Side-chain changes in a minibinder against dihydrofolate reductase

The target is dihydrofolate reductase: MNLILAADENWAIGNKGDLLCHLSGDLKYFKKTTTGHTVIMGRKTLESLPGKKGLSGRKNVVLTRDENFSAEGVDTICHSIEELMQVLKDDDNAFVIGGAKVYEQLLPLCDTCYITKIYGKFPADAYFVNMDEMKEFRVTWQDELMEDNGIKYRFMKYERQ

The starting binder is a helical miniprotein of 63 residues: MNGEEYDKIFRKHLNAGDKEKSVDVVFEALRAYKKAKKKDLAAFNYYIEVMKAYLDVFFEVKL

Co-folded model of the target and the binder:
Amino acid sequence: MNLILAADENWAIGNKGDLLCHLSGDLKYFKKTTTGHTVIMGRKTLESLPGKKGLSGRKNVVLTRDENFSAEGVDTICHSIEELMQVLKDDDNAFVIGGAKVYEQLLPLCDTCYITKIYGKFPADAYFVNMDEMKEFRVTWQDELMEDNGIKYRFMKYERQ
Amino acid sequence: MNGEEYDKIFRKHLNAGDKEKSVDVVFEALRAYKKAKKKDLAAFNYYIEVMKAYLDVFFEVKL
Repeated sequence: MNLILAADENWAIGNKGDLLCHLSGDLKYFKKTTTGHTVIMGRKTLESLPGKKGLSGRKNVVLTRDENFSAEGVDTICHSIEELMQVLKDDDNAFVIGGAKVYEQLLPLCDTCYITKIYGKFPADAYFVNMDEMKEFRVTWQDELMEDNGIKYRFMKYERQ
Repeated sequence: MNGEEYDKIFRKHLNAGDKEKSVDVVFEALRAYKKAKKKDLAAFNYYIEVMKAYLDVFFEVKL
């Protein structure tokens, strides 16, 4: 299983249900990386998407305890990790795309984490774990430093050792 | 109007899932960009590129 997120210097990942900042390069990278794959998200993340609709060109899976939840463009709704693992039985390339609680619940099942590192500290109310403090992960790849509208950022991969 | 103000309007239509109005806002922003002062072009272009990326990612529209 894979995970993809953008985080600032404090591992902040969101504020009031939105991204910390909007980088066209990061949005394009997200689309390129996840298109053709299964994506896994919580209910709040789905509800933050345009039209509250699943992402085109991907198999959309929502993990939620709400047994009455339904949404357009969602291919599968799972109410437990056990159901999710059954759905992903033959799929080793799914991407966890948020939010914070779903990232934390599924991180133990992830081998590759695609992290966009944003060099800055933003107002936030949602965080991810500090992966640089996790002994089970190592940075195995990083891209060149990029900058857009004064915001510096870099693509990185953390891989489970 | 500046790039940030266009982005706020765009976000309203984007979040509603209104593809046509979202595209219309980007074209309005591009027309205003042509009239913007040189000092404001970089910030304006930032917002336009963000809006175009959202159209591509969520509506499969490439401008």

The site combines a target helix, bearing Ser24, Leu27 and Lys31, with the loops around it. The binder's third helix makes most of the contacts. Its Tyr46, Val50 and Tyr54 gather around target His22, its Ala53, Asp56 and Val57 lie along the target helix, and its Phe58 meets target Leu49, Pro50 and Leu55. From the binder's first helix, Leu14 and Asn15 reach target Pro50 and Gly51.

All structures and binding effects here are computed rather than measured, and may be mistaken. Each mutant is made from, and compared with, the best design so far, which I call the template.

With Y54N introduced, the predicted affinity of the binder falls. Tyr54, on the third helix, hydrogen-bonds to target His22 and lies against both His22 and Leu27. With asparagine there, the binder cannot be placed reliably on the target. Presumably a small amide cannot fill the space of an aromatic ring. The starting design remains the template.

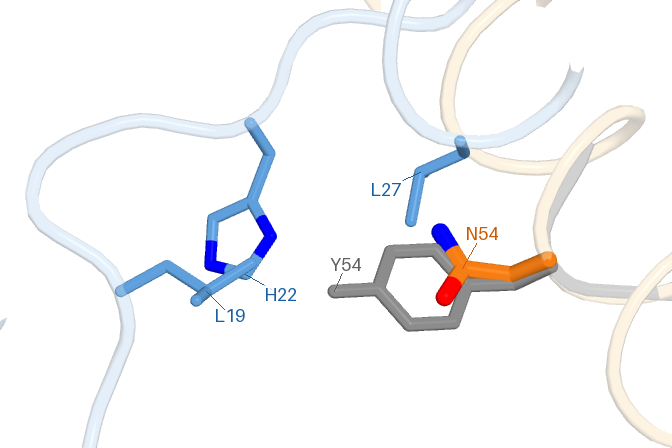
Y54N near target Leu19, His22 and Leu27, with the old side chain in gray, the new one in orange and target residues in blue. Only one of the repeated predictions is pictured each time, with dashes for its possible hydrogen bonds; the description keeps to bonds found in a majority of the models.

The D7F mutant shows a large increase in predicted affinity over the template. Asp7, on the first helix, has no lasting contact with the target, whereas phenylalanine reaches target His22. The likely benefit is that its ring buries more of a histidine already partly covered by the third helix. This mutant becomes the template.

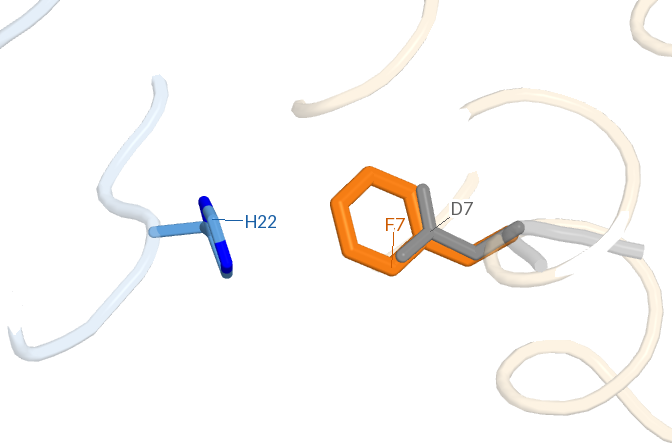
D7F on the binder, beside target His22.

F59Y is predicted to be a wash. Phe59, on the third helix, rests against target Pro50, while tyrosine only grazes it. That contact appears to matter little, and the added hydroxyl brings no evident return. The template keeps Phe59.

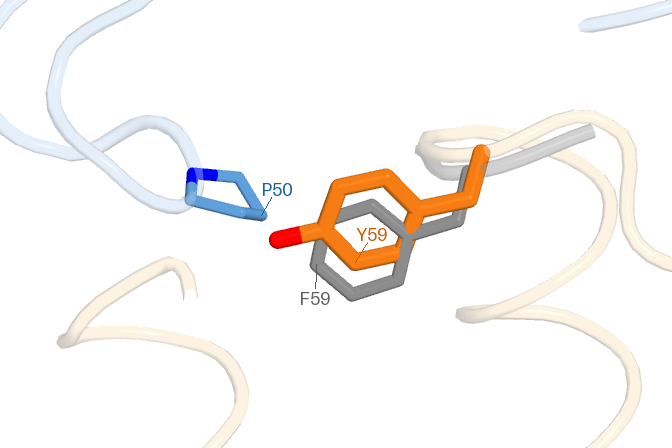
F59Y on the binder, beside target Pro50.

For F27Y, the computed effect on binding is favorable. Position 27 lies on the binder's second helix, and neither ring makes a persistent contact with the target, so the contacts do not explain the gain. An effect on the binder's own fold is possible. The change is carried forward with D7F.

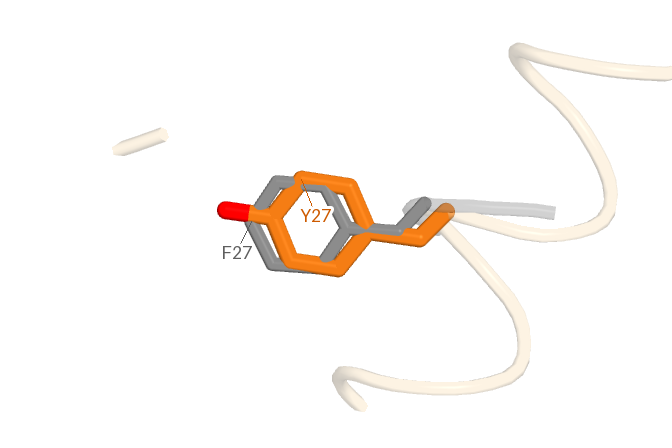
F27Y on the binder, with no target residue near enough to draw.

Here V50L lowers predicted binding sharply. Val50, on the third helix, touches target His22, and leucine extends this to target Leu23 and Ser24. Farther along, however, binder Phe58 loses target Leu49. I suspect the longer side chain shifts the seating of the helix, so touching more residues locally gives a poorer fit overall. Val50 stays.

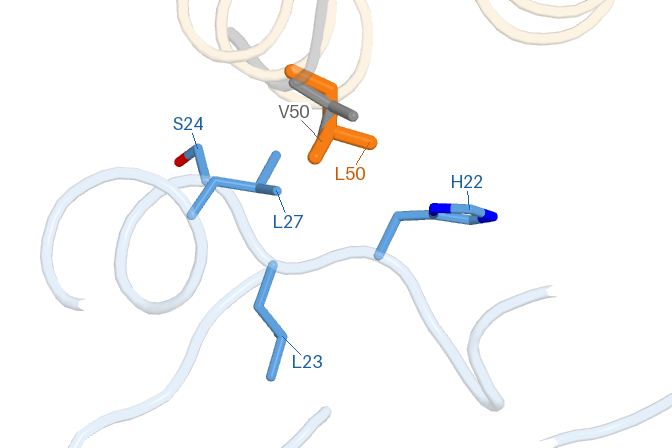
V50L with target His22, Leu23, Ser24 and Leu27.

With A53K in place, the modelled affinity drops steeply. Ala53, on the third helix, tucks its methyl group against target Ser24, Leu27 and Lys28, and the lysine mutant has no dependable bound arrangement. There is probably too little room between the two helices, and a positive charge near target Lys28 may add to the cost. The change is dropped.

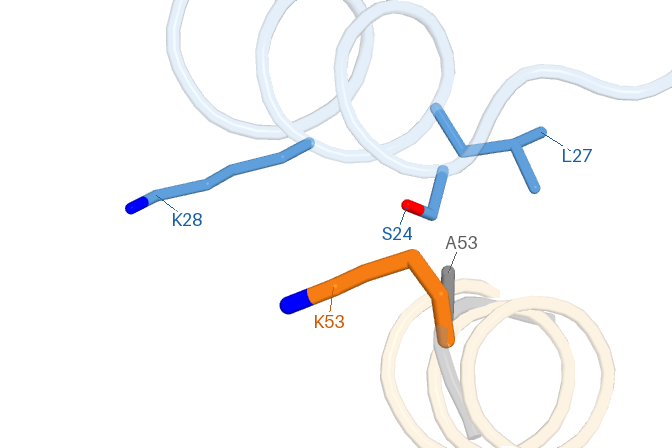
A53K with target Ser24, Leu27 and Lys28.

The F58W mutant has lower predicted affinity than the template. Phe58, late in the third helix, sits on the hydrophobic patch of target Leu49, Pro50 and Leu55. Tryptophan trades target Leu49 for Leu27, and binder Phe59 comes off target Pro50. The larger indole seems to match this patch less well than a phenyl ring, and it is not kept.

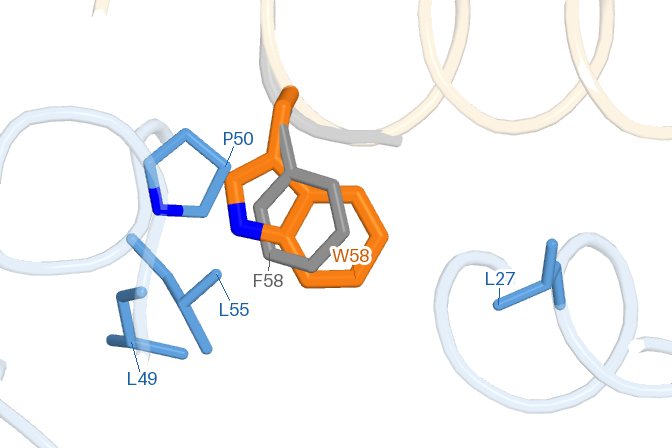
F58W with target Leu27, Leu49, Pro50 and Leu55.

F58Y is predicted to impair binding. Tyrosine meets the same target Leu49, Pro50 and Leu55 as phenylalanine. Binder Phe59 again loses target Pro50, but weakening that contact in F59Y makes little difference, so it is a thin explanation. A polar hydroxyl may simply be costly against this nonpolar surface. The template retains Phe58.

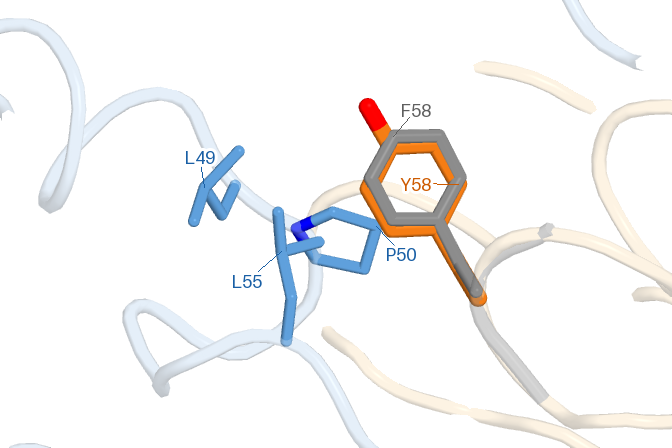
F58Y with target Leu49, Pro50 and Leu55.

For E60L, the computed effect is strongly unfavorable. Glu60, in the loop after the third helix, lies against target Ser56, and so does leucine. The differences are elsewhere. Binder Glu49 gains a salt bridge to target Lys28, and binder Val57 gains contact with target Phe30 and a backbone hydrogen bond to target Arg58. Meanwhile binder Asp56 loses its backbone hydrogen bond to target Lys31, and binder Phe59 leaves target Pro50. My reading is that a hydrophobic group at this polar edge pushes the interface into a poorer arrangement. The template is unchanged.

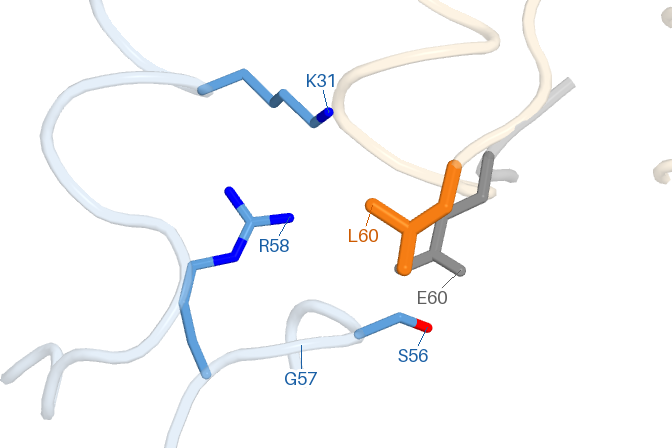
E60L with target Lys31, Ser56, Gly57 and Arg58.

Here E60D raises predicted binding. Where glutamate only leans on target Ser56, aspartate hydrogen-bonds to it and forms a salt bridge with target Lys31. The charge is the same, so the gain probably comes from geometry, with the shorter side chain holding its carboxylate within reach of both partners. The template is now D7F/F27Y/E60D.

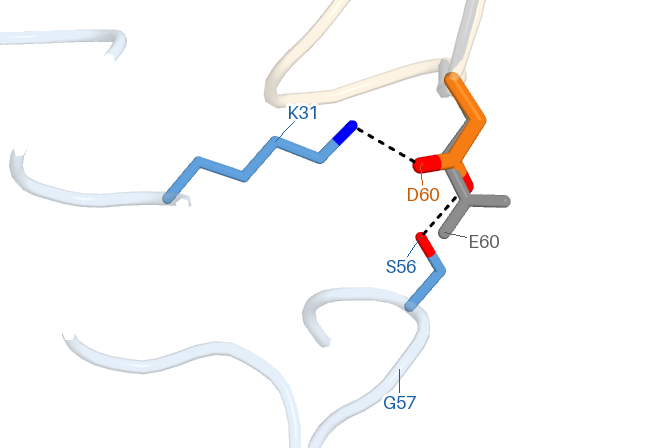
E60D with target Lys31, Ser56 and Gly57.

With Y54F introduced, the predicted affinity holds about steady. Phenylalanine gives up the hydrogen bond to target His22 but still lies against His22 and Leu27, while binder Val57 loses contact with target Lys31. Set beside Y54N, this suggests that the ring does the work at position 54 and the hydroxyl is dispensable. With nothing gained, Tyr54 stays.

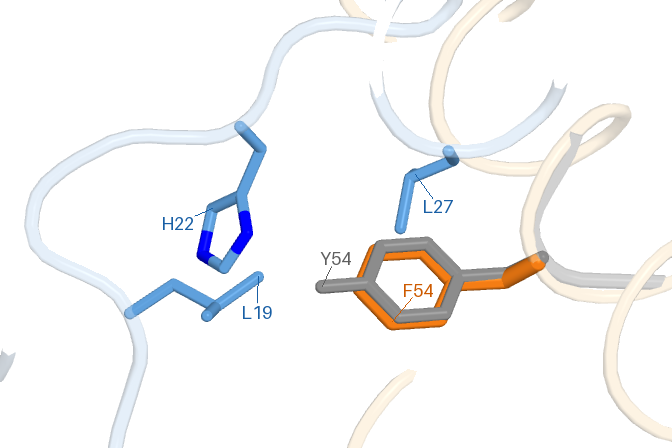
Y54F with target Leu19, His22 and Leu27.

The A53H mutant falls far below the template in modelled affinity. Histidine meets the same target Ser24, Leu27 and Lys28 as alanine, and binder Val57 even gains a backbone hydrogen bond to target Arg58, so the contacts alone do not account for the loss. Since lysine also fares badly, bulk at this close approach of the helices is the likeliest common cause. Ala53 is retained.

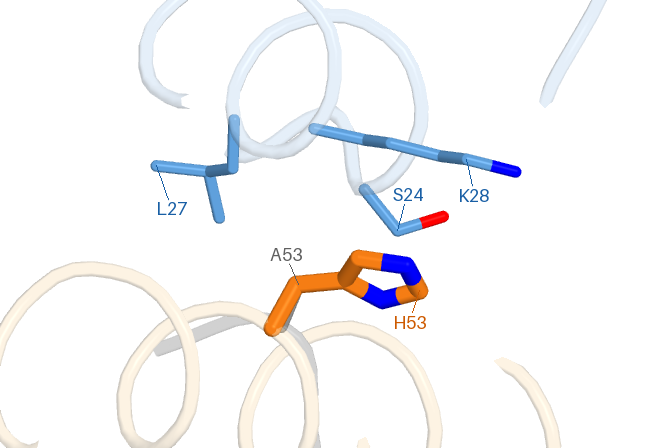
A53H with target Ser24, Leu27 and Lys28.

L14V is expected to weaken binding. Leu14, on the first helix, rests on target Pro50. Valine does too, but binder Tyr54 no longer packs against target His22, and binder Phe58 loses target Leu49. Binder Lys62 moves away from the like charge of target Lys31, evidently without making up the difference. The shorter, branched side chain may let the binder tilt, and the template keeps leucine.

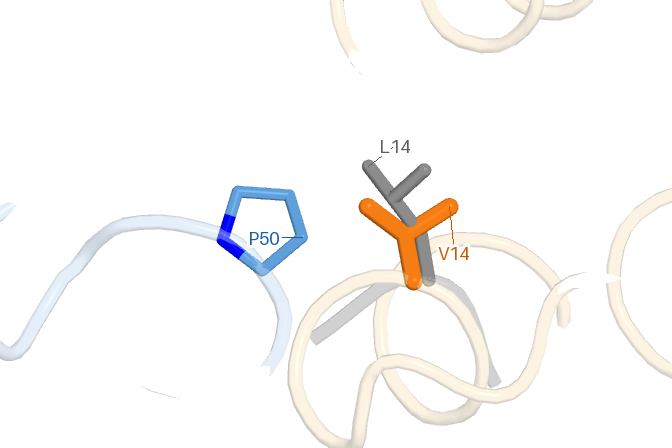
L14V on the binder, beside target Pro50.

For L14D, the predicted effect on binding is unfavorable. Aspartate stays against target Pro50 and adds a hydrogen bond between its backbone and that of target Gly51. However, binder Ala53 loses target Lys28, and binder Phe58 loses target Leu49. Both replacements at position 14 thus disturb the third helix, suggesting that leucine's nonpolar reach helps seat the whole binder. This change is also set aside.

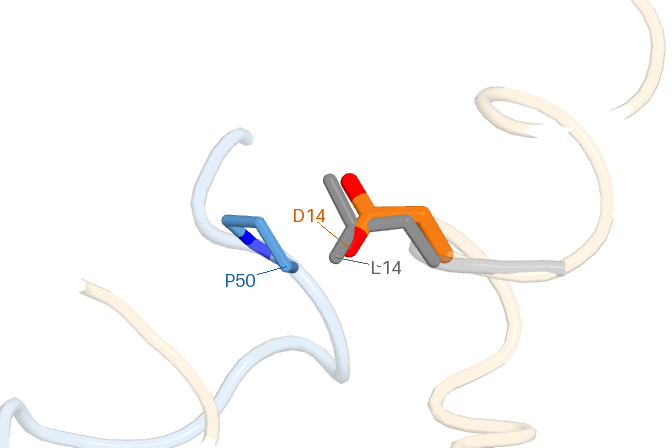
L14D on the binder, beside target Pro50.

Here D56M keeps predicted binding roughly level. Asp56, on the third helix, engages target Lys31 through packing, a backbone hydrogen bond and a salt bridge. Methionine preserves all but the salt bridge, and binder Lys62 is no longer close to target Lys31. Either that bridge is worth little, perhaps because binder Asp60 can pair with the same lysine, or reduced repulsion offsets its loss. Asp56 remains in the template.

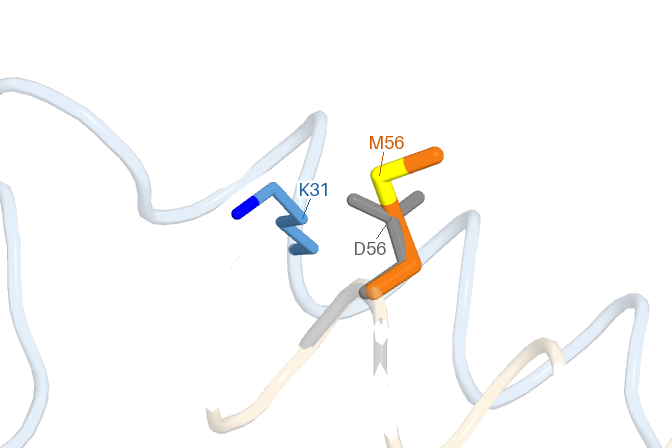
D56M on the binder, beside target Lys31.

With V50T in place, the computed affinity declines. Threonine has nearly the shape of valine and still touches target His22, but binder Ala53 loses target Lys28 and binder Phe58 loses target Leu49. Exchanging a methyl for a hydroxyl probably makes the side chain harder to bury. Together with V50L, this argues for a residue that is both compact and nonpolar, and valine is kept.

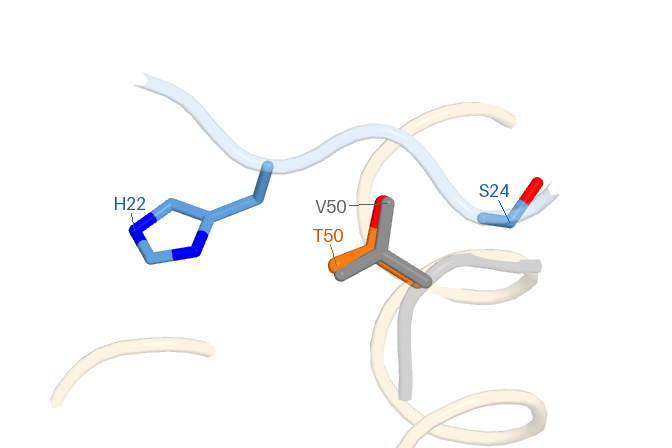
V50T with target His22 and Ser24.

The F58P mutant has far lower predicted affinity than the template. The ring that covers target Leu49, Pro50 and Leu55 is gone, and no trustworthy pose emerges from which to read new contacts. Proline also lacks the backbone amide hydrogen that a helix uses, so it may distort the end of the third helix as well as uncover the patch. Phe58 stays.

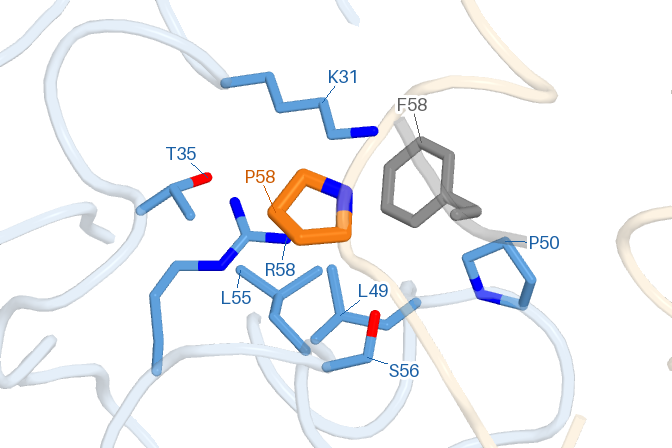
F58P laid onto the template's pose, with target residues including Lys31, Leu49, Pro50 and Leu55.

The best design is therefore D7F/F27Y/E60D, which is predicted to bind far better than the starting design and has a confidently modelled interface. Its sequence is: MNGEEYFKIFRKHLNAGDKEKSVDVVYEALRAYKKAKKKDLAAFNYYIEVMKAYLDVFFDVKL

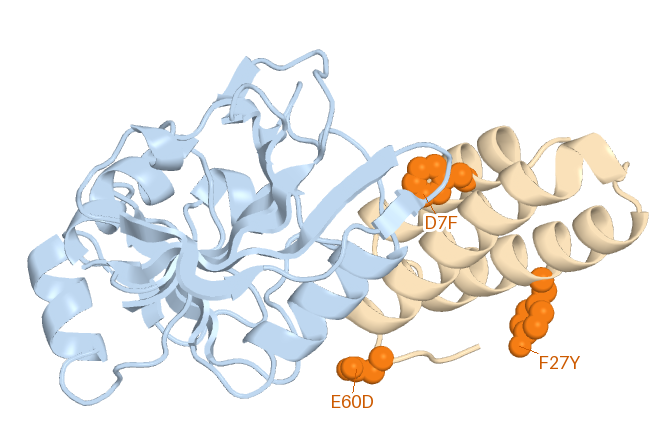
The final complex, with the target in pale blue, the binder in pale orange and the side chains changed from the start as orange spheres.

For this target, the predictions favor a binder that surrounds His22 with rings and nonpolar side chains. On the binder, that means phenylalanine at 7, a compact valine at 50, and tyrosine or phenylalanine at 54. Against the target helix they favor a very small residue, alanine, at binder position 53. The patch formed by target Leu49, Pro50 and Leu55 is best served by binder Phe58, with binder Leu14 alongside. At the polar edge, aspartate at binder position 60 engages both target Lys31 and Ser56. Tyrosine at binder position 27 is also favored, for reasons the interface does not reveal.

The final model also has binder Arg11 paired with target Asp18, binder Asn15 bonded backbone to backbone with target Gly51, and binder Tyr46 against target His22, Asp148 and Asn149, though no mutant tests these positions. There is some latitude in the binder's charge at 56 and in a ring hydroxyl at 54 or 59. The predictions argue against bulk at 53, extra length or polarity at 50, losing the ring at 54, a shorter or charged residue at 14, leucine at 60, and a larger ring, a hydroxyl or proline at 58. Several weaker mutants add contacts in one place while losing them in another, often between binder Phe58 and target Leu49, so the predictions favor changes that leave the rest of the interface seated.